The target was the Na+-translocating membrane potential-generating system MpsC domain-containing protein, from bacteria.

Target sequence: MVNSTSKESLELEIANVVSRYHREQQGRAPGRIHVTVSGSLVVVLTNEIYTPNEEQLSTTEEGRKLIKSARRELRSLTRDSVHAAIARVCGCPVLRSYWDLDVRVGEQLEAYVLGENLES

Starting minibinder: MSEDDDDEEELEEKIERFVKVVKELFKLLVKIFEKSGNPDLDAMEQALDSFRDNYRRILKRLGYDLDEDQ

Predicted structure:
């Protein structure tokens, strides 16, 4: 059973997990993390993700392409760890996830498909 | 698809791809500051420190020492 307080508490716990792995991977927390839980789907939208080196690199098209490539490769290297952290908070396994990054905005989008309905 | 049972060869290939991109990022960062006629020295220092914090520590945990390749 999930009511609005329970859902909001879960969304906050997920946001804390997201903040933690951003600090571990990038040395700083991102600006804002928005988490929405809907059924078995978790969507995470993260704003202001750029580090100081990425701020400089993002001034060129080549830099923007390389930033996305580096973050994608790092995501691939850390995916199992991130899935484990999300699963622990949600109480069920992550079946698959999706990732994208808007290099012009400095915004990251993640979606996680969980093995159970999180609102029931 | 092979996320459940990645082998050591696939992990090493992933690390190598990541390292290649990190090296290109560093070269470009240096090039950006070299091309600036009057660089903001504080921004330059912050960017270089940020790079060191982000990638050196991650690569070291993965078994790669970026300093030995420079």
């Amino acid at each position: 059973m999930v009511n609005s307080t329970s859902k909001e508490s879960l969304e906050l716990e997920i946001a804390n997990v997201v903040s933690r792995y951003h600090r571990e991977q990038q040395g700083r927390a991102p600006g804002r993390i928005h988490v929405t839980v809907s059924g078995s789907l978790v969507v995470v939208l993260t704003n202001e993700i750029y580090t100081p080196n990425e701020e400089q690199l993002s001034t060129t098209e080549e830099g923007r392409k390389l930033i996305k490539s580096a973050r994608r490769e790092l995501r691939s290297l850390t995916r199992d760890s991130v899935h484990a952290a999300i699963a622990r908070v949600c109480g069920c396994p992550v079946l698959r996830s999706y990732w994208d990054l808007d290099v012009r905005v400095g915004e990251q989008l993640e979606a996680y498909v969980l093995g159970e309905n999180l609102e029931s | 698809m092979s996320e459940d049972d990645d082998d050591e060869e696939e992990l090493e290939e992933k690390i190598e791809r990541f390292v290649k991109v990190v090296k290109e990022l560093f070269k470009l960062l240096v090039k950006i500051f070299e091309k600036s006629g009057n660089p903001d020295l504080d921004a330059m220092e912050q960017a270089l420190d940020s790079f060191r914090d982000n990638y050196r520590r991650i690569l070291k945990r993965l078994g790669y020492d970026l300093d030995e390749d420079q």

All structures and binding outcomes here were predicted, with no measured affinities behind them.

## Mutant 1

With I32->M + F51->V, the binder was predicted to bind far more weakly than the starting design, which remained the incumbent. I32 had touched target L57 and T60, whereas methionine reached only L57. The smaller V51 still met target N53, but binder L25, F33 and A47 all lost contacts, suggesting a wider loosening.

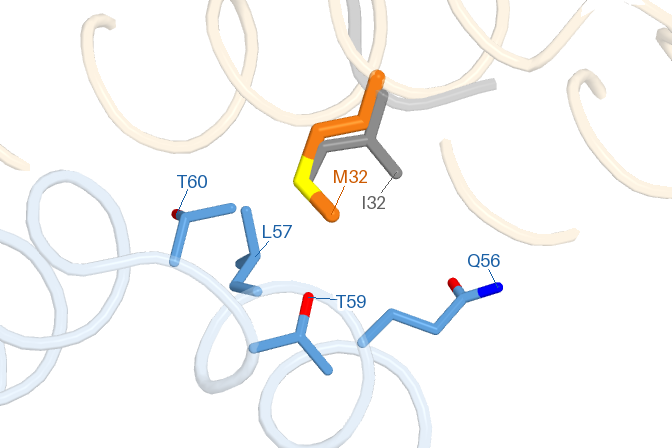
I32->M beside target Q56, L57 and T60, with the old side chain gray, the new one orange and the target blue. Each close-up shows one of several predicted models, with close polar atoms joined by dashes; the text follows the consensus of the predictions, so the two can differ.

## Mutant 2

The modelled interaction got much weaker with L28->V + L29->M + A43->V. Binder V28 kept target L57 and E62, and V43 had no stable partner. Position 29, however, left the target's hydrophobic L57 for polar N53, plausibly a poor exchange, though no replacement was tested alone.

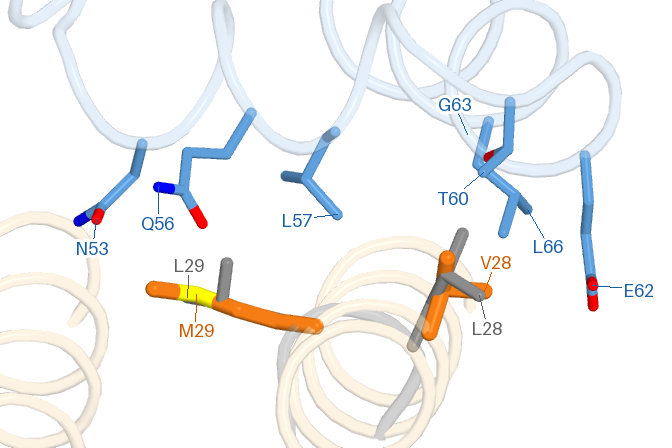
L28->V + L29->M near target N53, L57 and E62.

## Mutant 3

I32->Q + I58->E + L62->V was predicted to be very harmful. Binder I32 had rested against target L57 and T60, I58 against Q25 and L74, and L62 lightly against L77. The mutant could not be placed reliably, so its contacts were unknown. Offering polar side chains to target leucines may have been the cost.

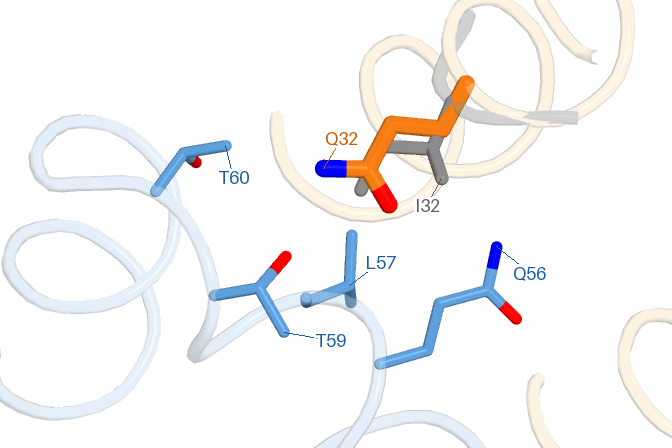
I32->Q with target Q56, L57 and T60.

## Mutant 4

Much weaker binding was predicted for R17->Q + L29->N. Glutamine gave up the binder's salt bridge to target E73, leaving only a glancing contact. Binder N29 stayed against target L57 and hydrogen-bonded to N53, but that bond apparently could not repay the lost charge pair and hydrophobic surface.

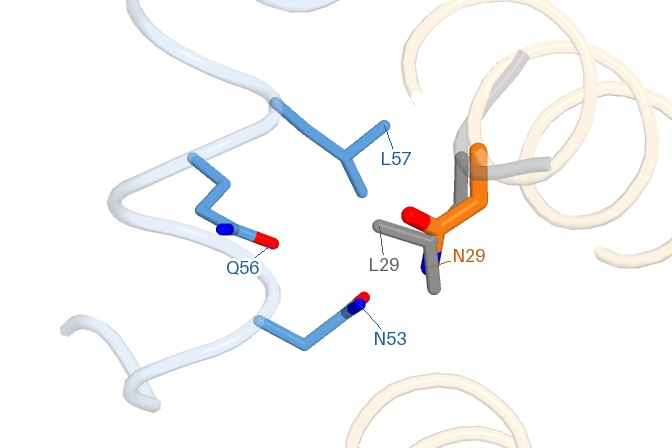
L29->N among target N53, Q56 and L57.

## Mutant 5

The I15->L + L25->M mutant was predicted to bind more tightly and became the incumbent. Binder position 15 only grazed target L77, before and after. M25 kept leucine's contacts with target L57, L66 and I67 and also reached A70, while binder L28 picked up target L66. The longer, flexible methionine probably filled this hydrophobic patch better, although L15 may have contributed.

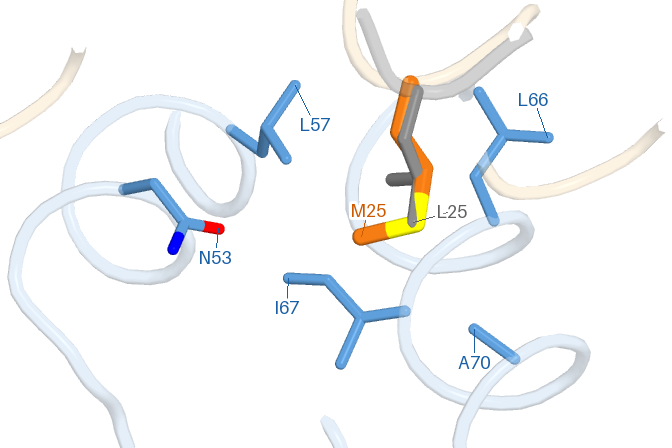
L25->M facing target L57, L66, I67 and A70.

## Mutant 6

Added to the new incumbent, N54->L + R57->L weakened the modelled interaction. Binder position 54 lost its hold on target Q26. Position 57, which had skimmed target E24, Q26 and G27, now lay against Q25 and L74. Elsewhere, binder L29 and L62 parted from target L57 and L77, so the new hydrophobic contact may have come at the expense of existing ones.

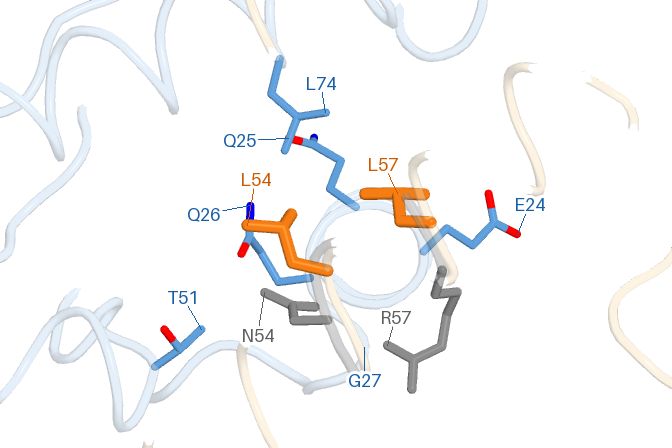
N54->L + R57->L near target Q25, Q26, G27 and L74.

## Mutant 7

S50->D + N54->H + L62->F was predicted to be helpful, and all three replacements joined the incumbent. Binder D50 surrendered serine's contact with target P52 and its hydrogen bond to N53, but the backbone of binder A47 bonded to N53 instead. Position 54 moved from target Q26 to G27, and F62 offered target L77 a broader hydrophobic face. Any of these could have supplied the gain.

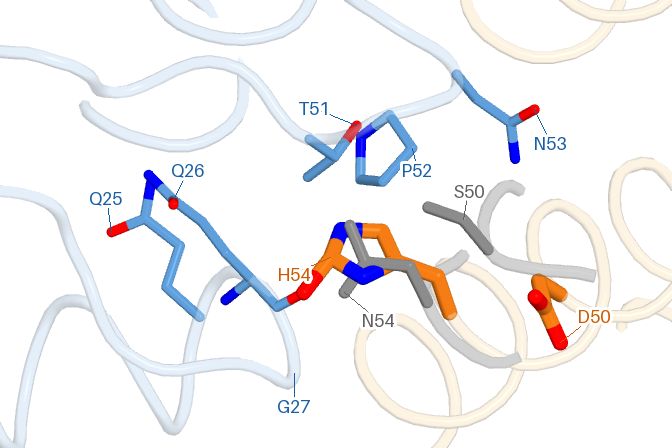
S50->D + N54->H beside target Q26, G27, P52 and N53.

## Mutant 8

With D6->E + D7->H, predicted binding hardly changed, and the incumbent stayed. Both positions sat in a binder loop with no lasting target contact before or after, which probably explained why removing a charge mattered so little.

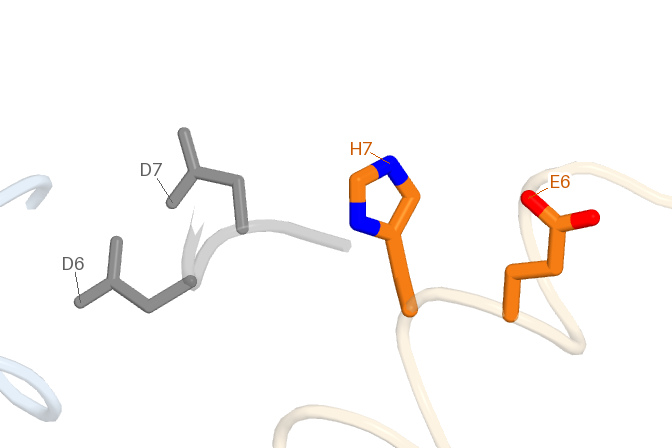
D6->E + D7->H, with the old binder overlaid on the new pose and no target residue near enough to draw.

## Mutant 9

V21->P + R61->Q was predicted to be harmless, but was not kept. In the binder's first helix, proline retained target S69 and A70 while losing L66. In the second, position 61 traded target E24 for contact with Q25 and a hydrogen bond to its backbone. Proline usually strains a helix, and the contacts did not explain this tolerance.

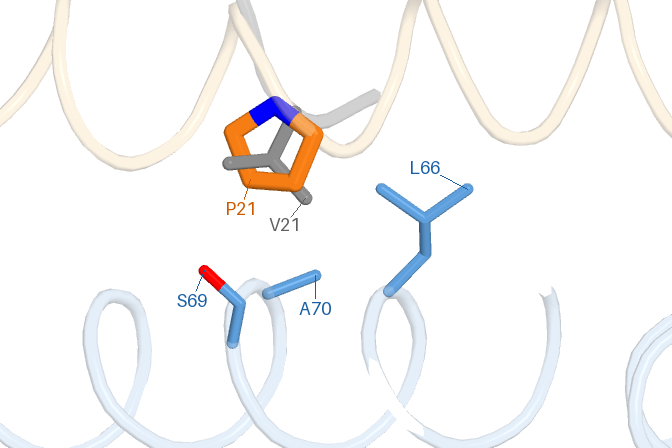
V21->P opposite target L66, S69 and A70.

## Mutant 10

After V21->T + F33->Y, the modelled interaction held steady. Binder T21 lost target L66 but hydrogen-bonded to E73, and Y33 kept target Q56 while bonding to N53. Hydroxyl groups must give up water to make such bonds, which may be why the incumbent was not displaced.

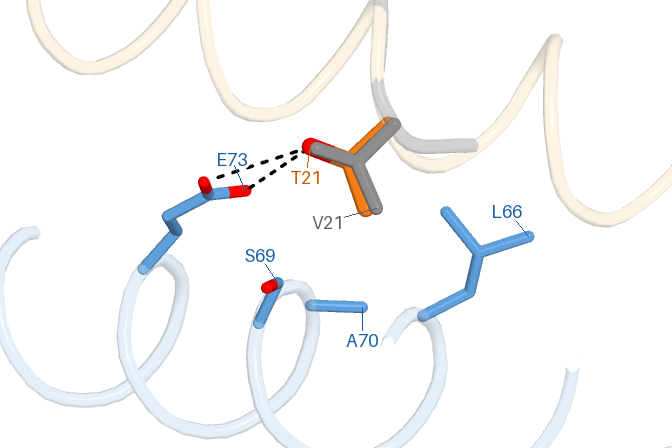
V21->T with target L66, S69, A70 and E73.

## Mutant 11

F18->L + K27->R + R61->Q was predicted to bind about as tightly as the incumbent, which stayed. Like phenylalanine, binder L18 touched target A70, E73, L74 and L77, suggesting that an aromatic ring was dispensable there. Position 27 remained off the interface, and Q61 now met target E24 through a hydrogen bond to its backbone.

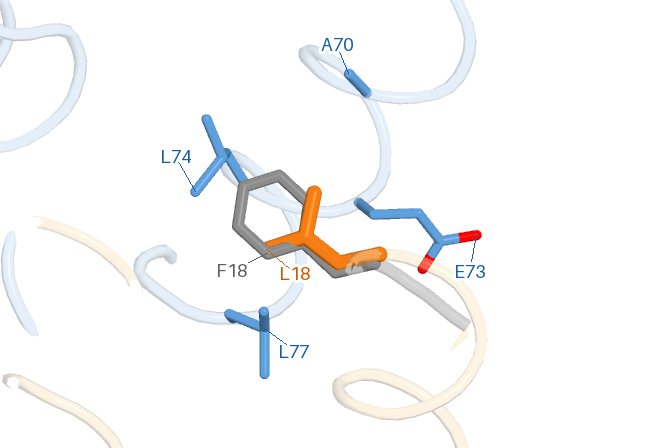
F18->L against target A70, E73, L74 and L77.

## Mutant 12

V21->P + A43->K left predicted binding essentially unchanged and was set aside. Proline again held target S69 and A70 without L66. Binder position 43 had no consistent partner as either alanine or lysine, so the added charge presumably went unfelt.

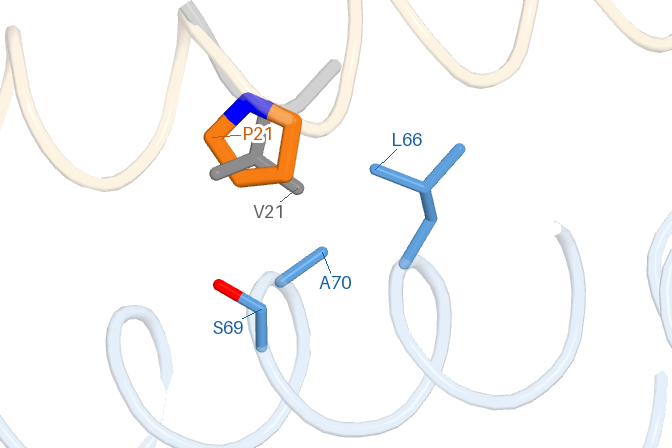
V21->P near target L66, S69 and A70.

## Mutant 13

Together, D7->E + V21->P + E24->K were predicted to be harmless, leaving the incumbent in place. Binder E7 stayed clear of the target, and P21 behaved as before. Binder position 24 touched target L66 with either charge, probably through the hydrocarbon stretch that glutamate and lysine share.

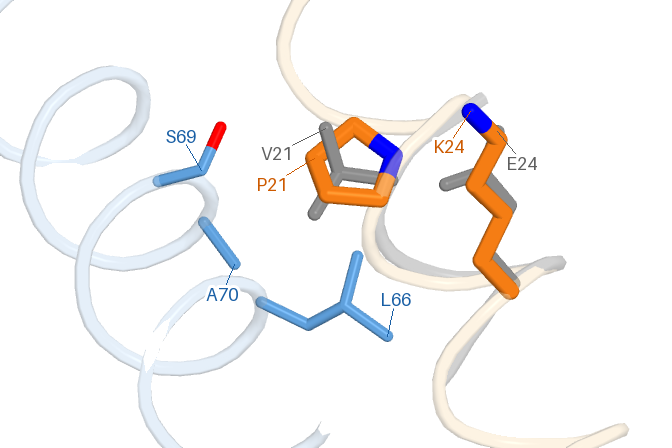
V21->P + E24->K alongside target L66, S69 and A70.

## Mutant 14

With M25->F + F33->L, the modelled interaction became far weaker. Binder F25 kept all of methionine's partners and added target E54, while L33 nearly let go of target Q56. Binder V21 lost target L66, and new contacts from binder E3 to target R75, R79 and S97 did not compensate. A rigid ring crowding position 25, the lost ring at 33, or both could have been responsible.

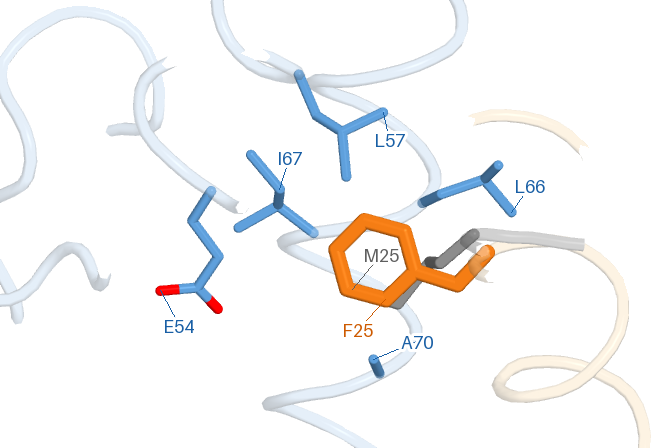
M25->F amid target E54, L57, L66, I67 and A70.

## Mutant 15

M25->E + F51->Y was predicted to be severely harmful. Binder E25 still touched target L57 and L66, but lost I67 and A70 and brought its negative charge close to target E54. Y51 kept the contact with target N53. Charge burial and repulsion seemed the likeliest causes, though tyrosine's share could not be separated.

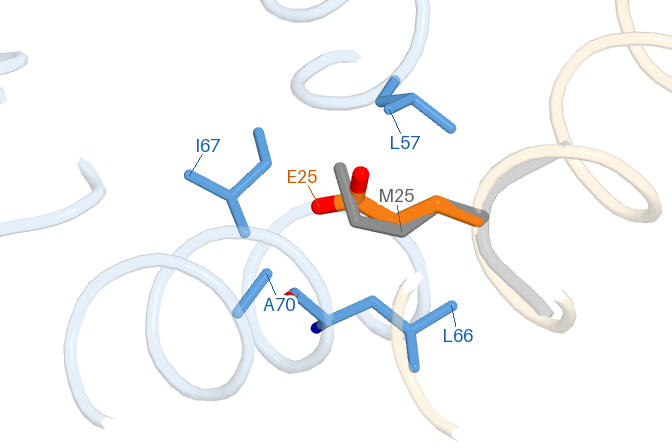
M25->E facing target L57, L66, I67 and A70.

## Mutant 16

V21->P + D42->E + R61->Q left the modelled interaction about as strong as before, and the incumbent stayed. Binder P21 once more kept target S69 and A70 but lost L66. Binder position 42 had no lasting target contact with either acidic side chain, and Q61 only brushed target E24, where arginine had rested. The contacts given up apparently contributed little.

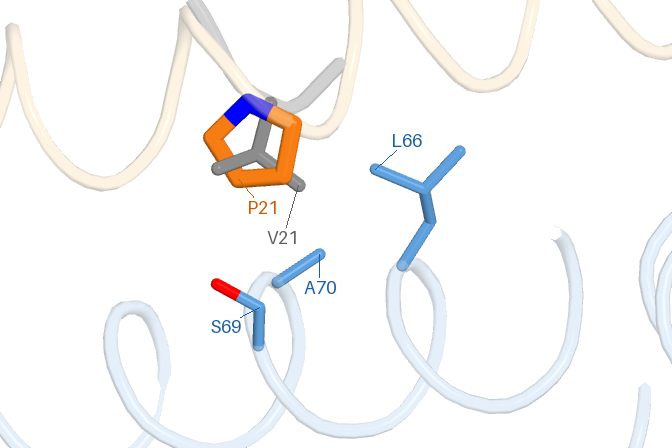
V21->P beside target L66, S69 and A70.

## The design and its lessons

The best design overall was mutant 7, carrying I15->L + L25->M + S50->D + N54->H + L62->F. It was predicted to bind more tightly than the start, with a confidently modelled interface.

Final sequence: MSEDDDDEEELEEKLERFVKVVKEMFKLLVKIFEKSGNPDLDAMEQALDDFRDHYRRILKRFGYDLDEDQ

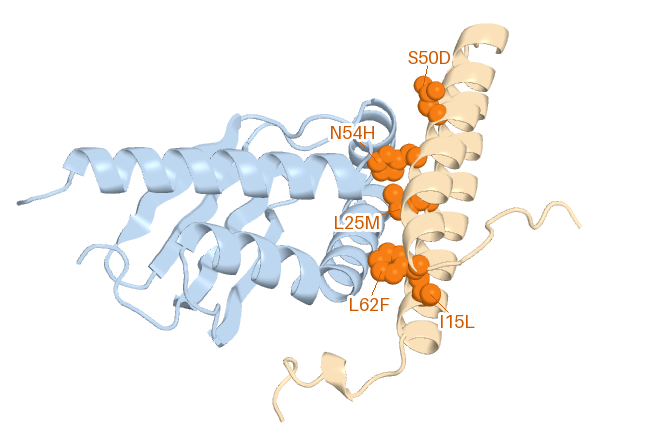
The final complex, with the target pale blue, the binder pale orange and side chains changed from the start as orange spheres.

The predictions favored a hydrophobic stripe along the binder's first helix. Phenylalanine or leucine at 18 covered target A70, L74 and L77, flexible M25 sat among target L57, L66, I67 and A70, and binder L28, L29 and I32 gathered around target L57. At the edges, positively charged R17 paired with target E73, and an aromatic residue at 33 met target Q56.

On the second helix, the favored design set hydrophobic I58 and F62 against target L74 and L77, H54 against target G27, and F51 and the A47 backbone against target N53. Binder positions 6, 7, 21, 24, 27, 42, 43 and 61 accepted the replacements in mutants whose predicted binding was unchanged.

Because replacements came in groups, the individual preferences remained inferences. The predictions argued against a negative charge or a rigid ring at binder position 25, polar side chains at 29, 32 and 58, and loss of the salt bridge at 17. They favored preserving the hydrophobic fit over simply adding hydrogen bonds.